Designing a minibinder against a stage 0 sporulation protein A homolog

The target is a stage 0 sporulation protein A homolog from Eubacteriales, possibly a single domain of it. Its binding site spans a strand and the neighboring helices and loops, mixing hydrophobic and charged side chains.

Target sequence: MQKIKVLIIEEFKYIADLNVLELKRGGFEVESLYVCSEDAMRQALSFSSYDIILSDNSTPHFNAIQALFTRNELAPKTPFIIVSEDVSPESIKFAMKNSCCAYLLKENLHQLAILVKNIVNRTI

Starting binder sequence: MEKEAKAYIKNVEAFVEALKKLREEGEVGGPILEPPEDDDPDAFNAIFKMKSEEEAEEFLKKLREAMQ

Computed backbone of the complex, before any changes:
């Protein structure tokens, strides 16, 4: 059973819990922290390191753009996945230009664990 | 047995429009989007889960046609 420490940026806890559930279903032993603000994200990254960051694209108070810049500032080597309700040209362009490892539609959340395993198990 | 249809995309607007049309015409799951191997900042890979290599080839043909 592979252990993983995950920072989840999401407005609603129940949605973050769905991410954790999918990781557990994929065989991870999950330690997670849920945050919904820039200040909370900054505190989390100051006190610990994480294997991966999962961020919703539509959080009304703290969007994925702000979260990516905060990751780039405080934990630039930590993989970042956007988990989003939709695809738009603007959000795709932003994610790909700013060192996002993947952009996953929420309809494909069942693929989250495999995607995360591939990203965190890369050695080079 | 899982297979993937992988497309290298440089025109995001055409891709989004084509994807909308193809999803309305049939059941295709949404893609996973990833950075390209060549690090082109204007490009990305779109990866679709498919039941067979044949389905993947047919889908990629439809995607290319819809983007034109």
């Amino acid at each position: 059973m592979q252990k993983i420490k995950v920072l989840i940026i999401e407005e609603f806890k129940y949605i973050a819990d769905l991410n954790v559930l999918e990781l557990k279903r994929g065989g991870f032993e999950v330690e997670s922290l849920y945050v919904c603000s820039e200040d909370a994200m900054r505190q989390a990254l100051s006190f610990s390191s994480y294997d991966i960051i999962l961020s919703d694209n539509s959080t009304p108070h703290f969007n994925a753009i702000q979260a990516l810049f905060t990751r780039n500032e405080l934990a630039p080597k930590t993989p970042f996945i956007i988990v989003s309700e939709d695809v738009s040209p603007e959000s795709i362009k932003f994610a790909m230009k700013n060192s996002c490892c993947a952009y996953l539609l929420k309809e494909n959340l069942h693929q989250l664990a495999i995607l995360v395993k591939n990203i965190v198990n890369r050695t080079i | 047995m899982e297979k993937e249809a992988k497309a290298y995309i440089k025109n995001v607007e055409a891709f989004v429009e084509a994807l909308k049309k193809l999803r309305e015409e049939g059941e295709v799951g949404g893609p996973i989007l990833e950075p390209p191997e060549d690090d082109d900042p204007d490009a990305f890979n779109a990866i679709f889960k498919m039941k067979s290599e044949e389905e993947a080839e047919e889908f990629l043909k439809k995607l290319r046609e819809a983007m034109q």

The binder has 68 residues, so every residue numbered higher belongs to the target. Initially, its first helix lies against target Pro89, Ile92 and Lys93, while a strand pairs with target Tyr103. Every structure and binding outcome described here is computed rather than measured.

1. Problem: Is I32S+P35L predicted to outperform the starting design? Solution: No, it falls far short. Binder Ile32 rests against target Leu104, Gln111 and Leu115, whereas Ser32 only grazes that area. Leu35 keeps proline's contacts with Met96 and Cys101, adding Cys100 and a backbone hydrogen bond to Cys101, and Glu34 reaches Leu115. Lost hydrophobic packing at position 32 probably outweighs these gains, though either substitution could contribute.

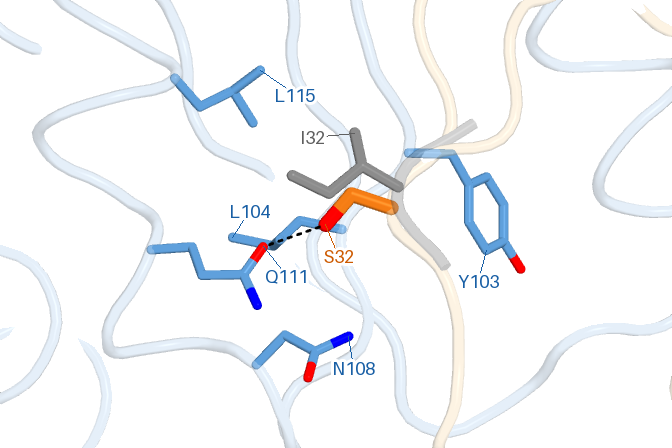
I32S near target Leu104, Gln111 and Leu115, with the old side chain gray, the new one orange and target residues blue. Each close-up shows one of several predicted models, with close polar atoms joined by dashes; a bond that most other predictions lack is treated as absent in the text.

2. Problem: Is the binder expected to bind better with V12T+A43E? Solution: No, worse. In the binder's helix, Thr12 meets target Pro89, Ile92 and Lys93 just as valine does. Loop position 43 still only brushes Met96, and Pro41 gains contact with Lys97. The contacts do not explain the decline, although a hydroxyl may be poorly suited to this largely nonpolar patch.

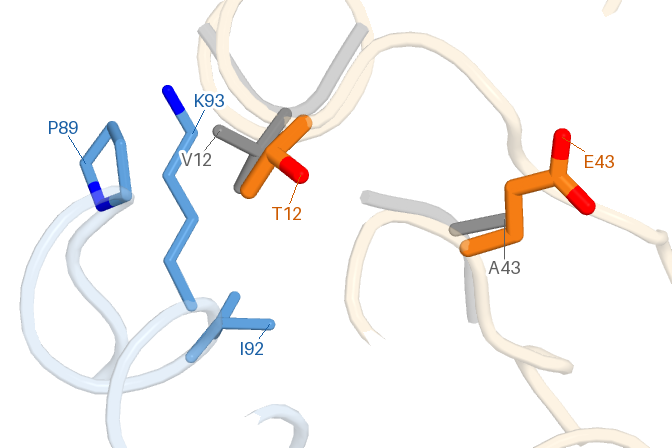
V12T+A43E, with target Pro89, Ile92 and Lys93.

3. Problem: Should P31Y+P41Q be avoided? Solution: Yes, predicted binding drops sharply. Binder Pro31 hydrogen bonds through its backbone to target Asn108; Tyr31 instead meets Ile92 and pairs with Tyr103 as the binder shifts. Gln41 loses proline's faint contact with Lys97. New contacts appear, including a Glu4 salt bridge to Arg122, but Gly30 loses its bonds to Glu107 and Asn108, and Ile32 leaves Leu104. Pro31 may help keep the adjoining strand in register.

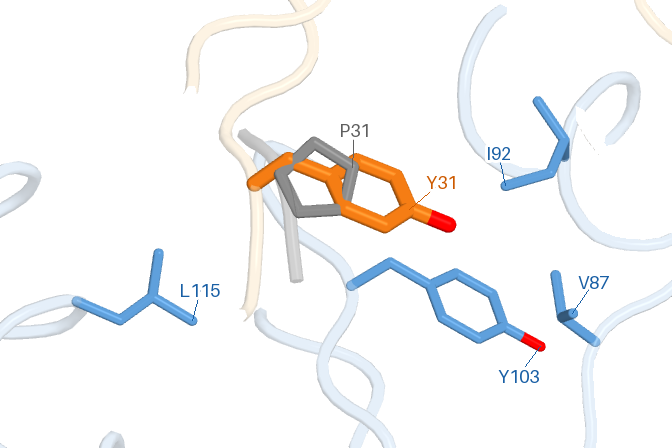
P31Y near target Val87, Ile92, Tyr103 and Leu115, with the old binder laid onto the new pose.

4. Problem: Does the V12W+D42W variant lose affinity for the target? Solution: Yes, the predicted loss is large. The substitutions replace binder Val12, which sits against Pro89, Ile92 and Lys93, and loop residue Asp42, which forms a salt bridge with Lys97. The variant cannot be placed reliably, so its contacts are unknown. Crowding at position 12 and the missing charge are both plausible causes.

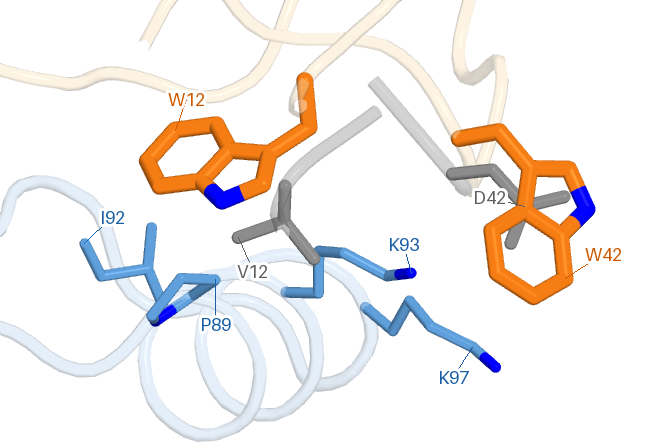
V12W+D42W, with target Pro89, Ile92, Lys93 and Lys97.

5. Problem: Is it correct to say that V16E+A43S outperforms the running best? Solution: No, it is predicted to underperform. Binder helix residue Val16 touches target Pro89, and Glu16 extends to Val87 as well. Ser43, like alanine, hardly meets Met96. Placing a carboxylate beside two nonpolar residues may cost more in lost hydration than the extra contact returns.

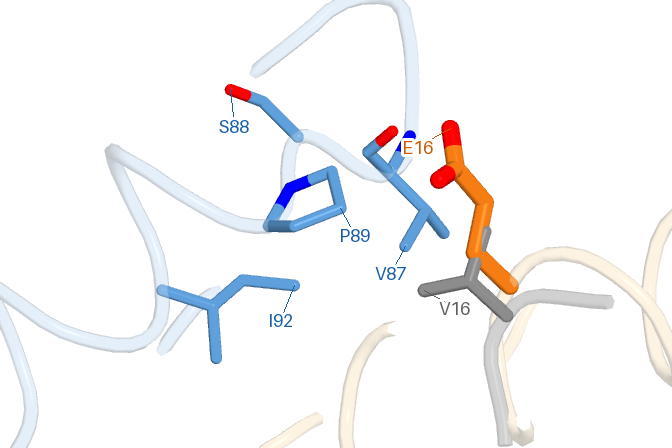
V16E beside target Val87, Ser88, Pro89 and Ile92.

6. Problem: Does modelled binding improve with R23A+L33V? Solution: No, it is far worse. Binder Arg23 forms a salt bridge from the helix to target Glu107, while strand residue Leu33 lies against Ile92 and Tyr103 and pairs with the latter's backbone. No dependable arrangement emerges for the variant. Alanine cannot form the bridge, and valine may be too short to replace leucine, but their effects cannot be separated.

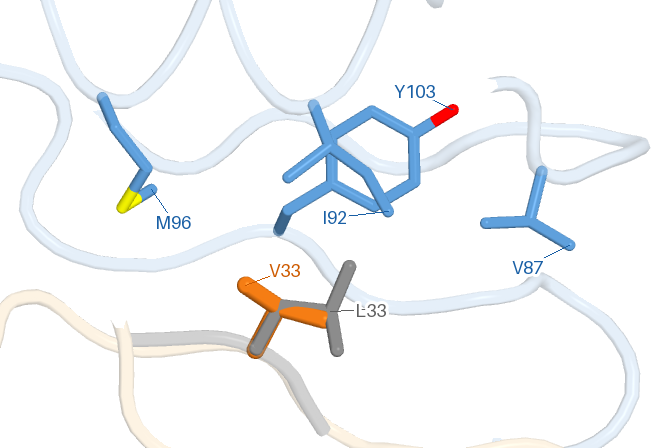
L33V, with target Val87, Ile92, Met96 and Tyr103.

7. Problem: Should V16I+A43L be avoided? Solution: Yes, computed binding falls steeply. Binder Ile16 keeps valine's contact with target Pro89 and adds Val87, Leu43 stays at the fringe of Met96, and Pro41 picks up Lys97. These contacts offer no clear reason for so large a decline.

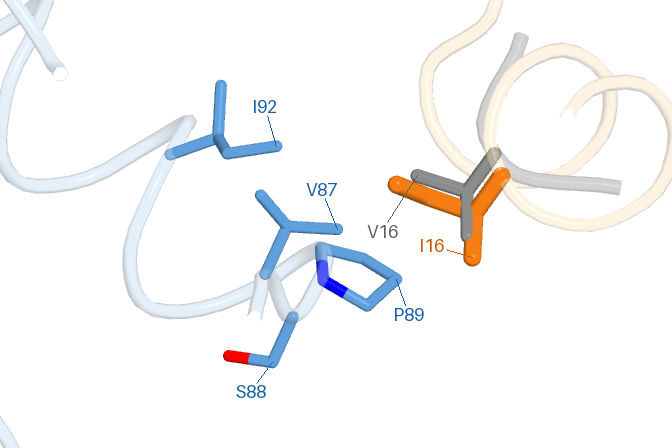
V16I beside target Val87, Ser88, Pro89 and Ile92.

8. Problem: Does the V12A+E34M variant lose affinity? Solution: No, it gains predicted affinity and becomes the running best. Binder Ala12 keeps target Pro89 and Lys93 but gives up Ile92, and Val16 now reaches Ser88. On the strand, Met34 packs against Leu115, which glutamate only skims. A smaller residue may let the helix settle, and methionine suits a leucine neighbor, but neither substitution is tested alone. Both carry forward.

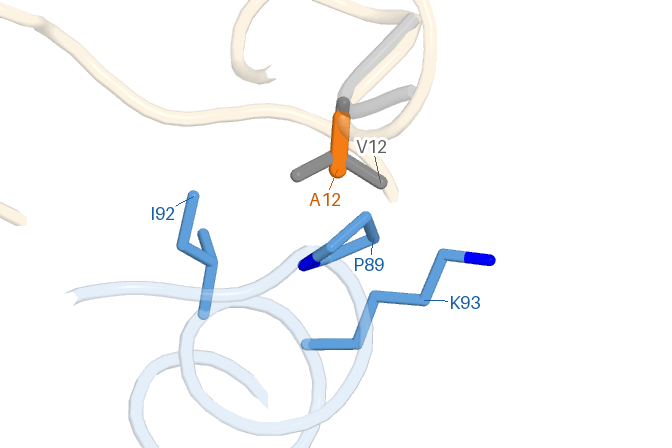
V12A beside target Pro89, Ile92 and Lys93.

9. Problem: Is it correct to say that A18G+G30L outperforms the running best? Solution: No, predicted performance is on par, and neither substitution is kept. Binder Gly30 makes backbone hydrogen bonds to target Glu107 and Asn108; Leu30 lies against both and retains the Asn108 bond. Phe15 gains contact with Ile92, and Pro31 with Leu105. Position 18 has no lasting target contact either way, but glycine there may destabilize the helix and offset the added packing.

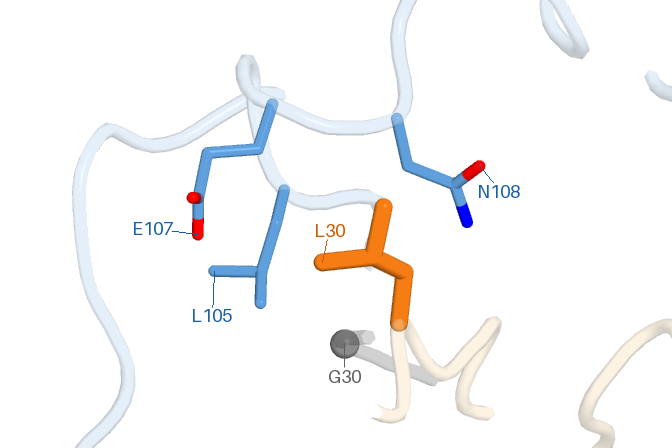
G30L beside target Leu105, Glu107 and Asn108.

10. Problem: Is the binder predicted to bind better with V28N+G30L? Solution: Yes, better, and this becomes the running best. Replacing binder Gly30 with leucine again trades the Glu107 hydrogen bond for packing against target Glu107 and Asn108. The Phe15 and Pro31 contacts reappear, and Glu2 hydrogen bonds to Gln111. Loop position 28 stays off the interface as valine or asparagine. The contrast with design 9 suggests that the substitution accompanying G30L matters even without touching the target.

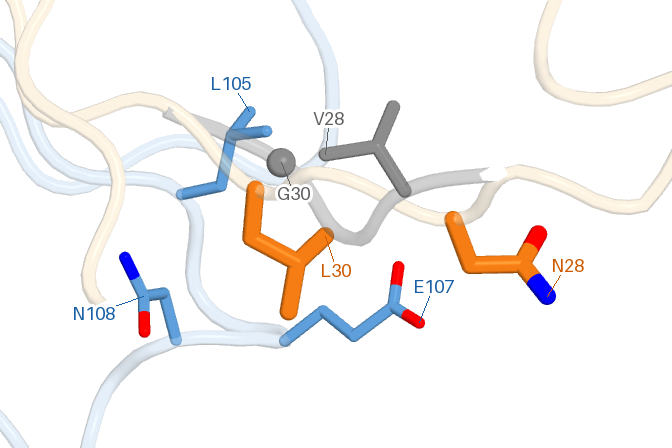
V28N+G30L, with target Leu105, Glu107 and Asn108.

11. Problem: Should E13I+F15L be avoided? Solution: Yes, expected binding drops greatly. In the binder's helix, Ile13 still touches target Pro89 but lacks glutamate's salt bridge to Lys93, and Leu15 loses phenylalanine's contact with Ile92. Val16 leaves Ser88 and Pro31 leaves Leu105, although Met34 recovers a Leu115 contact that is not steady in the running best. Both the charge pair and the aromatic ring's reach may matter.

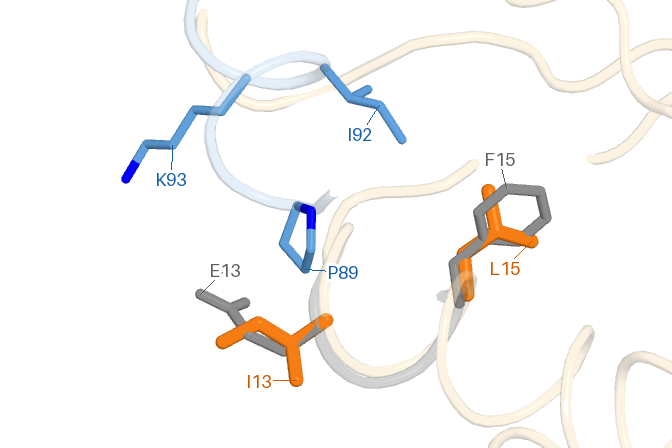
E13I+F15L beside target Pro89, Ile92 and Lys93.

12. Problem: Does the A43M+K49Y variant lose affinity? Solution: Yes, predicted affinity falls. On a binder strand, Tyr49 meets target Gln111 as lysine does, while Met43 engages Met96 no more than alanine. Phe15 loses Ile92, which suggests an indirect cost, since contacts at the substituted positions explain little.

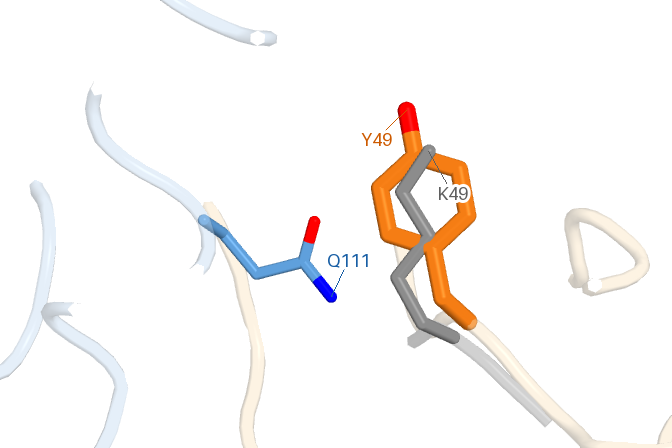
K49Y beside target Gln111.

13. Problem: Is L30Y+I32Y predicted to outperform the running best? Solution: No, it underperforms by a wide margin. Binder Tyr30 preserves leucine's contacts, while Tyr32 keeps target Leu104 and Leu115 but loses Gln111. Pro31 gains a backbone bond to Asn108, yet the Glu2 bond to Gln111 and the Arg23 bridge to Glu107 disappear. The bulky rings may push these polar partners apart.

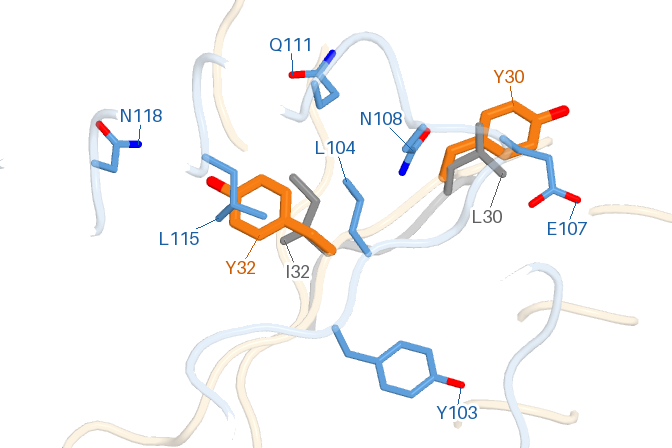
L30Y+I32Y among target Leu104, Glu107, Asn108, Gln111 and Leu115.

14. Problem: Is the binder expected to bind better with E2I+I32K? Solution: No, much worse. Isoleucine cannot make the side-chain hydrogen bonds available to binder Glu2, a loop residue bonded to target Gln111. Lysine introduces a charge where Ile32 meets Leu104, Gln111 and Leu115. The variant's placement is uncertain, but the result agrees with designs 1 and 13 in suggesting that position 32 prefers a medium-sized aliphatic side chain.

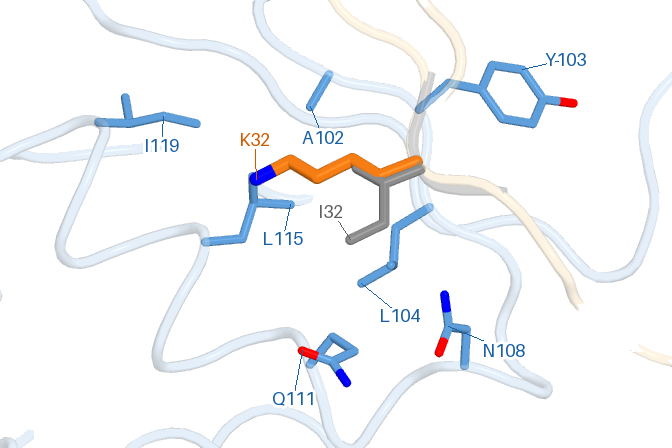
I32K near target Leu104, Gln111 and Leu115, with the variant laid onto the earlier design's pose.

15. Problem: Should P31L+P35M be avoided? Solution: Yes, modelled binding is far weaker. Binder Pro31 rests on target Leu105, which Leu31 scarcely reaches. Met35 keeps Met96 but exchanges packing against Cys101 for a backbone hydrogen bond. Leu30 loses its Glu107 contact and Asn108 bond, and Glu2 releases Gln111. As designs 1 and 3 also suggest, the rigid prolines may hold the loops flanking the strand in shape.

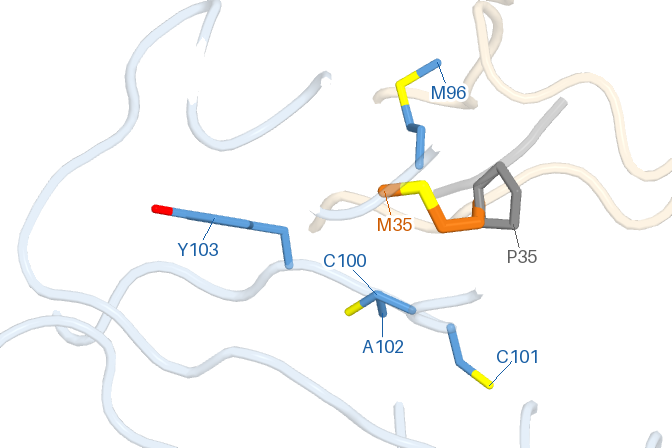
P35M beside target Met96, Cys100 and Cys101.

16. Problem: Does the V16E+K49H variant lose affinity? Solution: Yes, a loss is predicted. Binder Glu16 touches target Val87 and Pro89 in place of valine's Ser88 and Pro89, while His49 retains lysine's contact with Gln111. Leu19 gains Val87, but Phe15 loses Ile92. As in design 5, a charge at position 16 may be a poor match for its nonpolar neighbors.

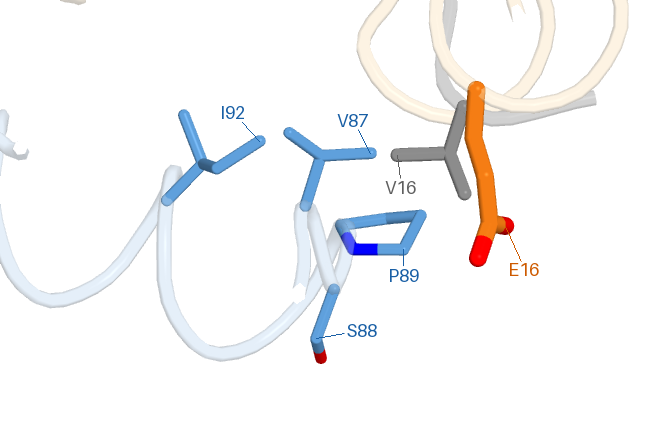
V16E beside target Val87, Ser88, Pro89 and Ile92.

The overall best is design 10, carrying V12A+V28N+G30L+E34M. It is predicted to bind far better than the starting design, and its interface is modelled with confidence.

Final binder sequence: MEKEAKAYIKNAEAFVEALKKLREEGENGLPILMPPEDDDPDAFNAIFKMKSEEEAEEFLKKLREAMQ

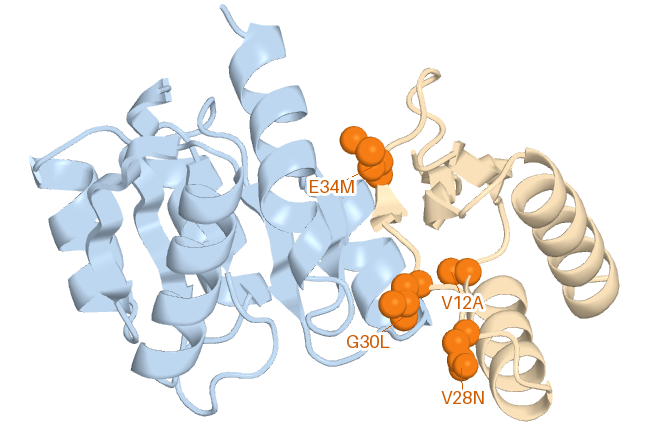
The final complex, with the target pale blue, the binder pale orange and side chains that differ from the start as orange spheres.

Because the substitutions come in pairs, preferences at single positions are inferences. The predictions favor a hydrophobic binder strand, with Ile32 against target Leu104, Gln111 and Leu115, and Leu33 against Ile92 and paired with Tyr103. Pro31 and Pro35 flank it, and Phe44 covers Ile92 and Met96. Leu30 lies over Glu107 and Asn108 and is favored together with Asn28. Met34 is favored together with Ala12, although it has no steady target contact in the final model.

On the binder's helix, the predictions favor small nonpolar Ala12 and Val16 around target Pro89, aromatic Phe15 against Ile92, and complementary charges, Glu13 for Lys93 and Arg23 for Glu107. Binder Glu2 and Lys49 meet Gln111. The predictions disfavor designs that put serine, lysine or tyrosine at 32, replace the flanking prolines, enlarge 12 or 16, or remove the helix's salt bridges. No replacement tried for Ala43 improves its contact with Met96, and extra contacts alone are no guarantee of better predicted binding.